Fitting an antibody to a greasy helical patch

How does an antibody grip a patch of oily side chains bordered by acids? This site on an alkaline shock protein-related protein from Deinococcus presents leucine, methionine, isoleucine and valine on helices and adjoining loops, among aspartates and glutamates. A binder has to cover the hydrocarbon while leaving polar groups with water or a partner.

Target sequence: MATPEVDISKSVLLDIAATTLEGIEGTEIAAAPLKMGEVIRNQPGSRRPRALRVTREGQDVTVDLGLNVDYGRNLLAVSQQAQRAVRENIELMTGLKVRAVNVAVQGVCLPRGQAS

Starting antibody Fv: VH: QITLKESGPTLVKPTQTLTLTCTFSGFSTKFGAVAISWIRQPPGKALEWLALIFLEDLKRNNPSLKSRLTVTKDTSKNQVVLTMTNMDPVDTATYYCARSKFRPYFDYWGQGTLVTVSS VL: DIQMTQSPSSLSTSVGDRVTITCRASQGISTKLAWYQQKPGKAPKLLIYEASRLASGVASRFSGSGSGTDFTFTISSLQPEDVATYFCQQYRSFPLTFGQGTKLEIK

Here is the predicted structure of the unmutated complex.
Amino acid sequence: MATPEVDISKSVLLDIAATTLEGIEGTEIAAAPLKMGEVIRNQPGSRRPRALRVTREGQDVTVDLGLNVDYGRNLLAVSQQAQRAVRENIELMTGLKVRAVNVAVQGVCLPRGQAS
Amino acid sequence: QITLKESGPTLVKPTQTLTLTCTFSGFSTKFGAVAISWIRQPPGKALEWLALIFLEDLKRNNPSLKSRLTVTKDTSKNQVVLTMTNMDPVDTATYYCARSKFRPYFDYWGQGTLVTVSS
Amino acid sequence: DIQMTQSPSSLSTSVGDRVTITCRASQGISTKLAWYQQKPGKAPKLLIYEASRLASGVASRFSGSGSGTDFTFTISSLQPEDVATYFCQQYRSFPLTFGQGTKLEIK
């Protein structure tokens, strides 16, 4: 059995997840929600981070993500597609175990007319 | 227009080290969306995957060749380099570099370069 | 390692005929299978990925099906330009592995 490279950074895991999600039609990664009691500082250039977090404990990975989904899409099906794709790509490329991919649908996007 | 091209020696002697360079254009490996693999094909035989490099710190090698292979990337030059030590006549093959996304099926291939290892 | 076994190893048939090639994996690979066409002296060209999805720019006469261990590649109506060797490839696990190929010729 091939042994994955052990020294895999969090930024690599984030890149795999983000790129995987870009390949799922009708979705985008949402902005991270404002937590209770959190104060957003009014500074030039300040932005809310993406709703995408990777937590690693040893060889186990947990991914937390929020999606905005285009109107008319089946929200459960899209969420399950995102879960499967993110898990599969991380496990294949890194050999790490994905314990969970937690998906929250944070918004529904109205499309801007018909695509063409 | 996405292109990949292999370059390097076409003849090596047994025990020598082979170094092949894949030069690519028309895409970026920035943010880890794309990987480059080396794949070889002995004359009249099946393709054999050798190695993959995805981002500088994520590499996979074929375990049957593991200590013989090194793959490195220079994104400023759009190049990926394969080094394969202790060459043997059974390593005679056409060597390809090929592109994939996270799922490692190969949507673009170089033309290949035949490397002959003469005893 | 997952072995990929193709059948038949060679095939000779007529223009317009339906061509069927099979690929069997030694372990389940879900739908993580690709098909390639390789003409003599040329690099492989991707035709099918995810067992059944047609790659961009590939003619609709090519198709694929299957999941798990048994996969089928079909050319609905053989054209003269389809003379080539065809390979399957699994990407469920490393090392990535290819079938031995099926050489397709026209009678």

Every structure and outcome here is a computed prediction, and none comes from an experiment. Residues are numbered sequentially along each chain, without an antibody numbering scheme.

At the start, heavy-chain L52, F54 and L58 in CDR-H2 gather around target M93, while heavy-chain R60 hydrogen-bonds to the backbone of target L92 and M93. In CDR-H3, F102 lies against target I16, T19 and N89, P104 meets target L92, and R103 forms a salt bridge with target E88 and a hydrogen bond with N89. Light-chain F94 covers target L92 and M93, and light-chain K32 pairs with target E88.

Trial 1 makes heavy-chain F31S+L55G+L58I, and predicted affinity is higher. Branched I58 keeps target I8 and trades M93 for T94. The other changes remove bulky hydrophobic groups that only grazed the target, leaving S31 in CDR-H1 near target D15 and G55 without a lasting contact. Less grease beside an acid may help, though the effects cannot be separated. This design becomes the parent sequence.

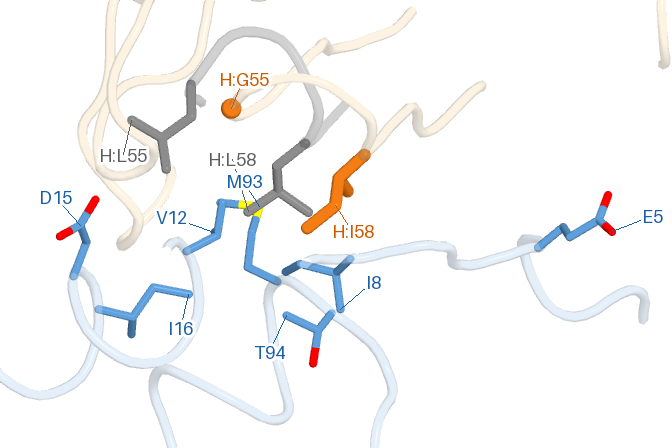
Heavy-chain L58I+L55G near target I8, V12, D15, M93 and T94, with old side chains gray, new ones orange and target residues blue. Throughout, dashed lines are the polar contacts of just the one model drawn; the description keeps to bonds found in a majority of the models.

Trial 2, heavy-chain A33V+R103N with light-chain F94Y, ranks far worse. V33 reaches target I16, T19 and M93, N103 meets target L92, and Y94 hydrogen-bonds to that leucine's backbone but leaves M93. Meanwhile heavy-chain L52, F54 and R60 lose target M93, I16 and L92, respectively. The new contacts seem to displace more useful ones.

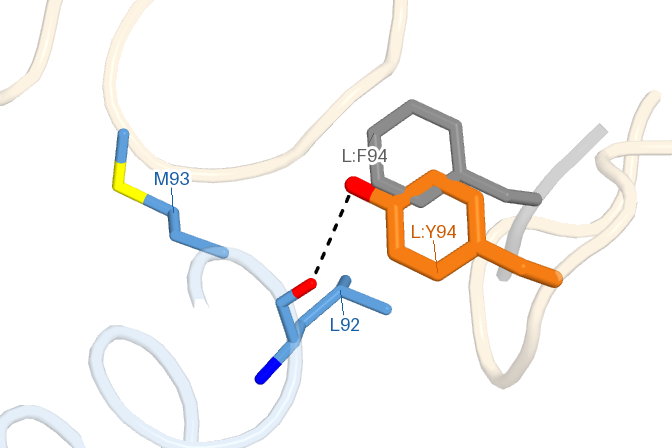
Light-chain F94Y beside target L92 and M93.

With heavy-chain A33E+D57L+P104I in trial 3, predicted binding is far weaker. Replacing D57 removes a like charge near target D7, but E33 adds an acid at the interface, and I104 replaces the rigid proline that rested on target L92 and M93. No reliable pose emerges to show which matters.

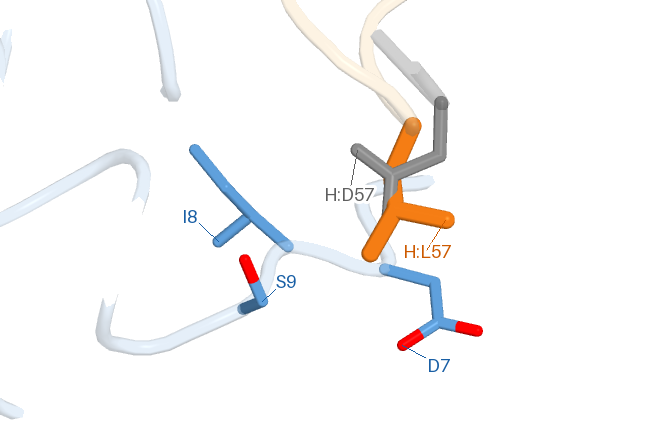
Heavy-chain D57L, overlaid on the parent's pose, near target D7, I8 and S9.

Trial 4 tries heavy-chain R60V+F102T+P104I and ranks far worse. The complex cannot be placed with confidence. Plausibly, valine's inability to make arginine's side-chain hydrogen bonds is costly, as is losing the aromatic ring over target I16 and T19.

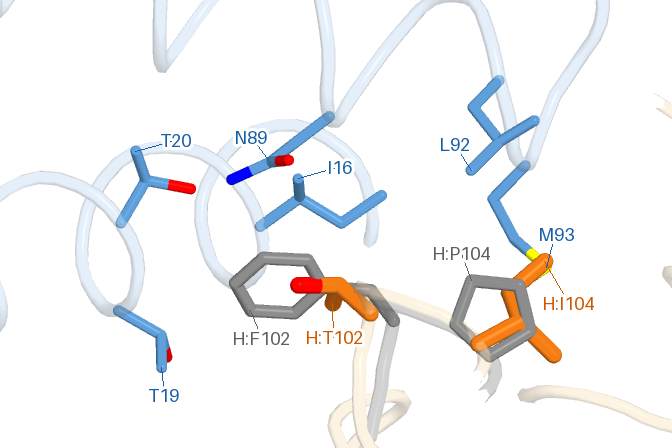
Heavy-chain F102T+P104I, overlaid on the parent's pose, with target I16, T19, N89, L92 and M93.

Heavy-chain L52F+R103K, in trial 5, leaves predicted affinity about the same. Phenylalanine sits against target M93 as leucine did. In the parent sequence R103 now only brushes target N89, and lysine preserves both that touch and the charge. The changes are not kept.

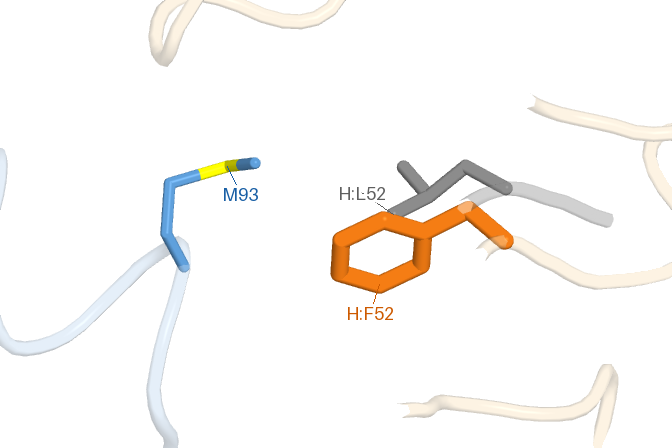
Heavy-chain L52F beside target M93.

In trial 6, heavy-chain D57E+R60F gives weaker predicted binding. The longer E57 reaches target V6, and F60 lies against target M1 and M93. Its ring cannot donate arginine's hydrogen bonds to the target backbone, however, and the added packing apparently fails to compensate.

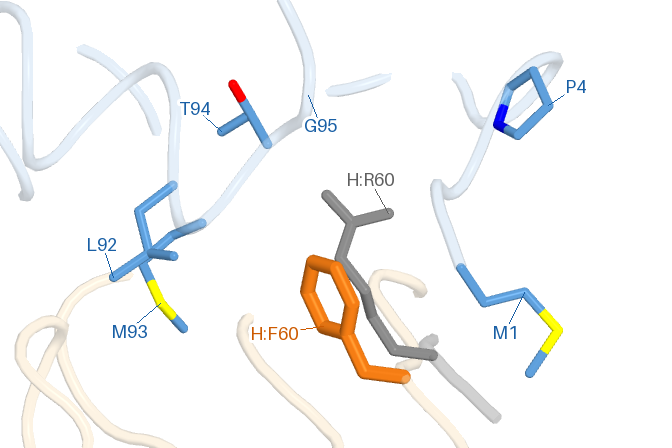
Heavy-chain R60F among target M1, P4, L92 and M93.

Trial 7 pairs heavy-chain L52F+P104M and ranks worse. F52 still meets target M93, but M104 gives up target L92, and light-chain F94 loses target M93. Since L52F was tolerated in trial 5, suspicion falls on exchanging a compact ring for flexible methionine.

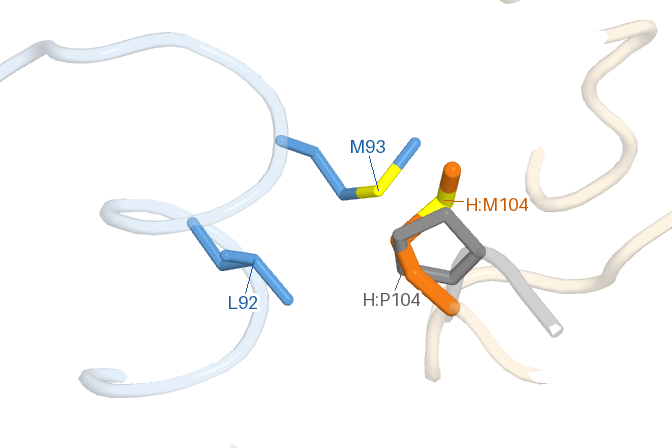
Heavy-chain P104M beside target L92 and M93.

For trial 8, heavy-chain R60S+P104S with light-chain R92Q, predicted affinity is much lower. There is no dependable structure to inspect. Serine is probably too short to replace heavy-chain R60's bonds and too polar to replace P104's packing, whereas light-chain R92 had little contact to lose.

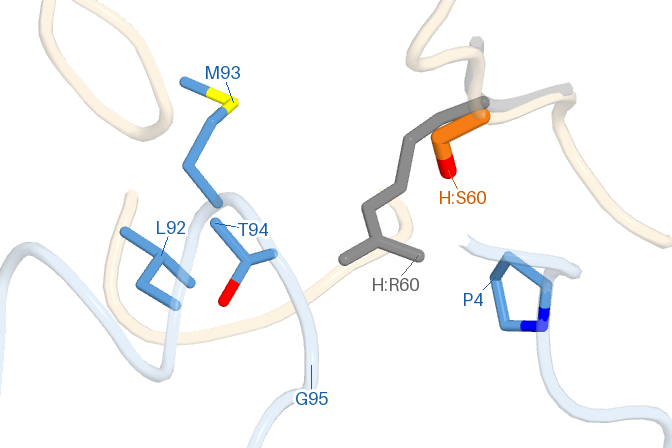
Heavy-chain R60S, overlaid on the parent's pose, near target L92, M93, T94 and G95.

Trial 9 combines heavy-chain K101E with light-chain R92T, and the ranking is essentially unchanged. Before and after, these CDR-H3 and CDR-L3 positions merely skim target M93 and L92, respectively, which may explain why their charge matters little. The parent sequence stays.

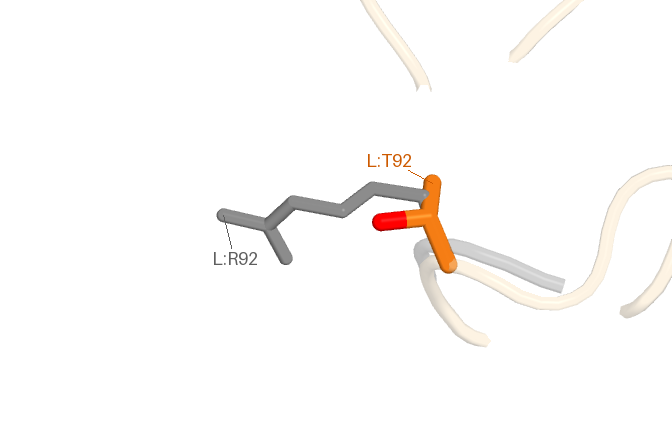
Light-chain R92T, with no target residue close enough to draw.

Heavy-chain R60L with light-chain R92L, in trial 10, makes predicted binding much weaker. No trustworthy pose results. Light-chain position 92 accepted threonine in trial 9, so the likelier cause is the loss of heavy-chain R60's hydrogen bonds.

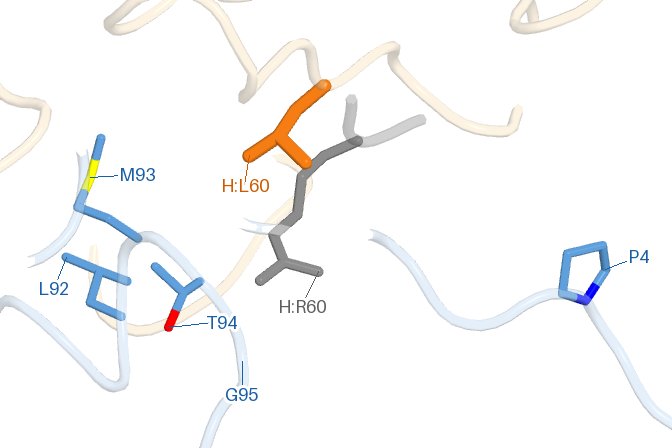
Heavy-chain R60L near target P4, L92, M93 and T94.

Trial 11, heavy-chain G32A with light-chain S93E, ranks far better. Neither new residue does much directly: A32 grazes target V12, and E93 grazes target L92. The gain appears at heavy-chain E56, which now settles against target D7 and I8 and hydrogen-bonds to the backbone of S9. Alanine may stiffen CDR-H1 and help position neighboring CDR-H2, but the local contacts do not explain the result, and either change could be responsible. Both enter the parent sequence.

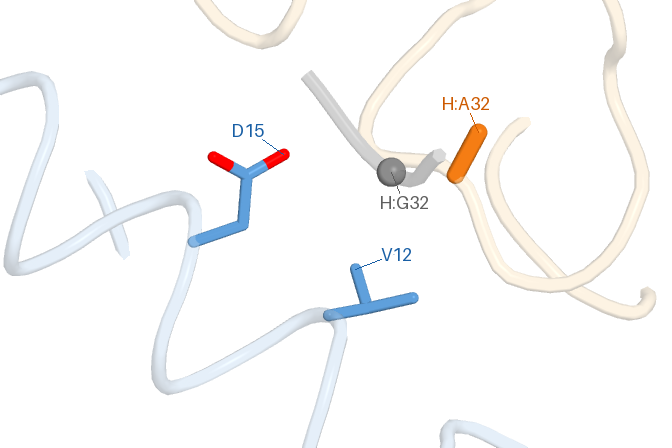
Heavy-chain G32A near target V12 and D15.

Trial 12 introduces heavy-chain R103L with light-chain R53E+Y91F, and predicted affinity is far lower. L103 rests on target N89, E53 in CDR-L2 loses a faint touch with target G23, and F91 remains marginal. Elsewhere, heavy-chain F54 loses target I8 and V12, and heavy-chain E56 loses target D7. Changes at lightly touching positions seem able to unseat CDR-H2.

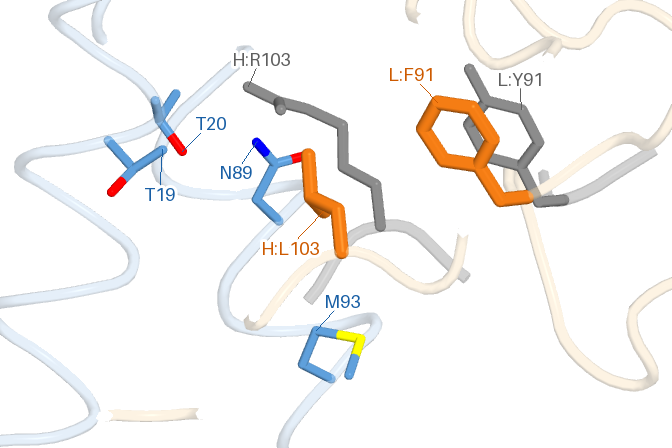
Heavy-chain R103L and light-chain Y91F with target T19, T20, N89 and M93.

In trial 13, heavy-chain A32Y with light-chain Y91L ranks much worse. Y32 presses on target V12 and D15, L91 hardly reaches target L92, and the antibody shifts. Light-chain K32 gains a salt bridge to target E88, but heavy-chain F54 and E56 lose the same contacts as in trial 12. Tyrosine may be too large for the parent's arrangement.

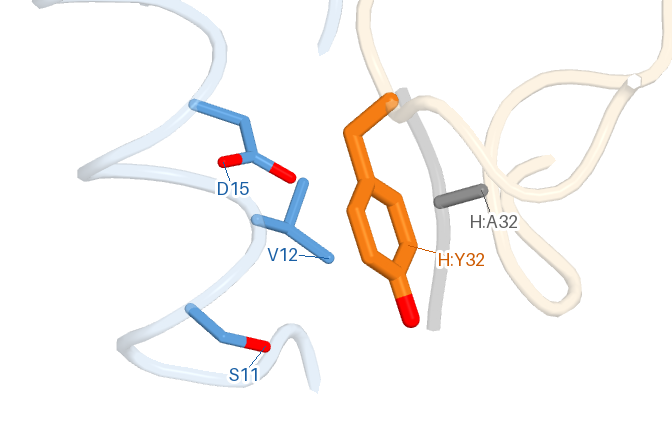
Heavy-chain A32Y beside target S11, V12 and D15.

With heavy-chain S31L+P104M in trial 14, predicted binding is far weaker. M104 retains target L92 and M93, but the pose moves, carrying position 31 from around target S9 and V12 toward E22. Heavy-chain F54 exchanges target I8 and V12 for T19, and heavy-chain L52 leaves target M93. This slide along the helix appears to be a poor trade.

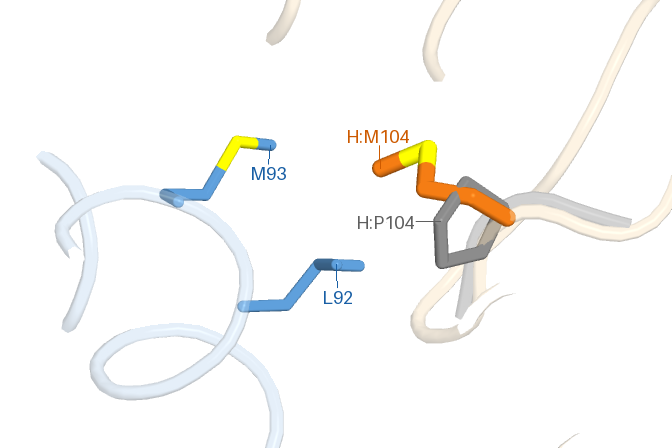
Heavy-chain P104M near target L92 and M93, with the parent overlaid on the new pose.

Trial 15 makes heavy-chain F54Y+E56V, and predicted affinity is lower. In a shifted pose, Y54 keeps target M93 but loses I8, V12 and I16. V56 meets target V12 and cannot reproduce glutamate's hydrogen bonds to target S9. The pair adds polarity at an oily spot and removes it from a polar one, and either mismatch could contribute.

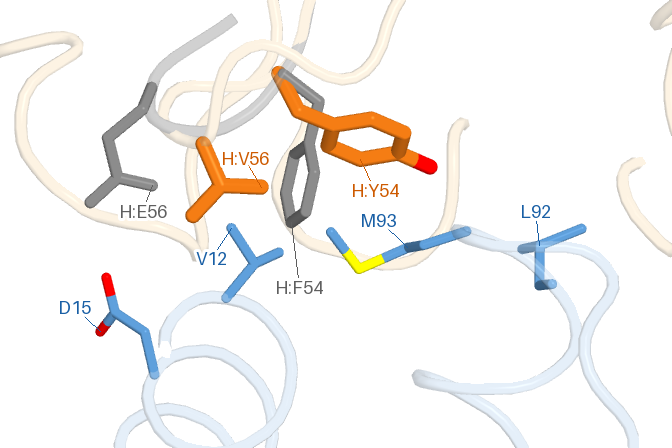
Heavy-chain F54Y+E56V near target V12, D15, L92 and M93, with the parent overlaid on the new pose.

Heavy-chain A33F+P104F, in trial 16, ranks far worse. A33 lay just within reach of target V12, D15 and I16, and P104 already touched target L92 and M93. Large rings could crowd both places, though the pose is too uncertain to confirm it.

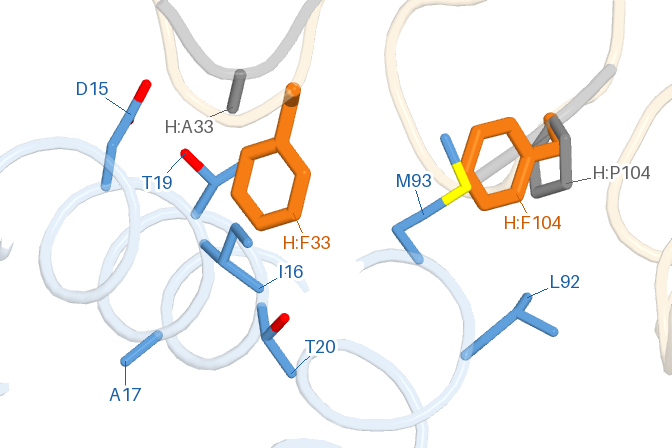
Heavy-chain A33F+P104F, overlaid on the parent's pose, with target D15, I16, T19, L92 and M93.

Trial 17 tests heavy-chain I58V+R60K, giving weaker predicted binding. The shorter V58 holds target I8 but loses V6 and T94. K60 touches target M93 without arginine's backbone bonds, and heavy-chain E56 loses its bonds to target S9. Positive charge alone seems a poor substitute for arginine's broad, hydrogen-donating tip.

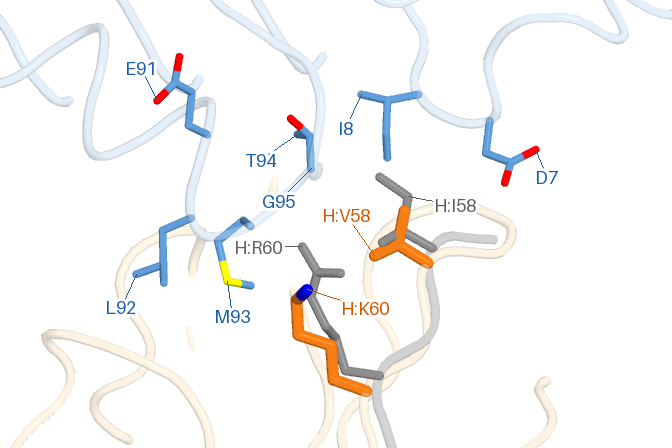
Heavy-chain I58V+R60K among target D7, I8, L92, M93 and T94.

The best design comes from trial 11 and carries heavy-chain F31S+G32A+L55G+L58I with light-chain S93E. It ranks far better than the start, with moderate confidence in its predicted interface.

Final sequence: VH: QITLKESGPTLVKPTQTLTLTCTFSGFSTKSAAVAISWIRQPPGKALEWLALIFGEDIKRNNPSLKSRLTVTKDTSKNQVVLTMTNMDPVDTATYYCARSKFRPYFDYWGQGTLVTVSS VL: DIQMTQSPSSLSTSVGDRVTITCRASQGISTKLAWYQQKPGKAPKLLIYEASRLASGVASRFSGSGSGTDFTFTISSLQPEDVATYFCQQYREFPLTFGQGTKLEIK

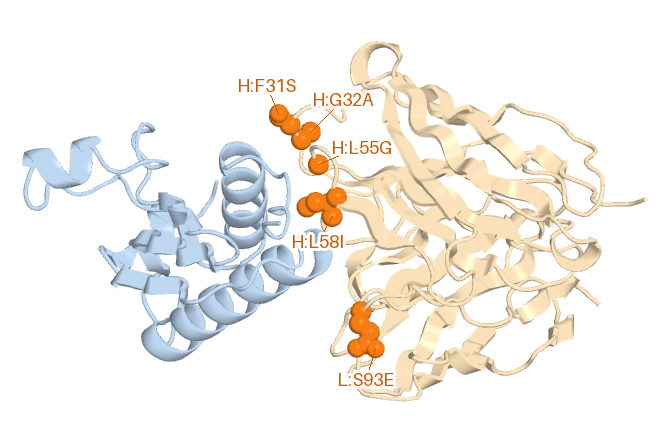
The whole final complex, with the target pale blue, the antibody pale orange and side chains that differ from the start as orange spheres.

The predictions favor a fitted hydrophobic cover over target L92 and M93, built from leucine or phenylalanine at heavy-chain 52, compact heavy-chain P104 and light-chain F94. Heavy-chain F54 extends that cover across target I8, V12 and I16, heavy-chain I58 reaches target V6, I8 and T94, and heavy-chain F102 lies over target I16, T19 and N89. At the polar margins, they favor heavy-chain R60 bonding to the backbone near the end of the target helix, and heavy-chain E56 bonding to target S9.

They also favor small residues at heavy-chain 31 to 33. Because changes came in groups, individual preferences remain inferences, but every trial that replaces heavy-chain R60 or P104 ranks worse, as does every trial that removes the positive charge at heavy-chain 103. The predictions argue against those changes, against added bulk in CDR-H1, and against new contacts that pull CDR-H2 out of place.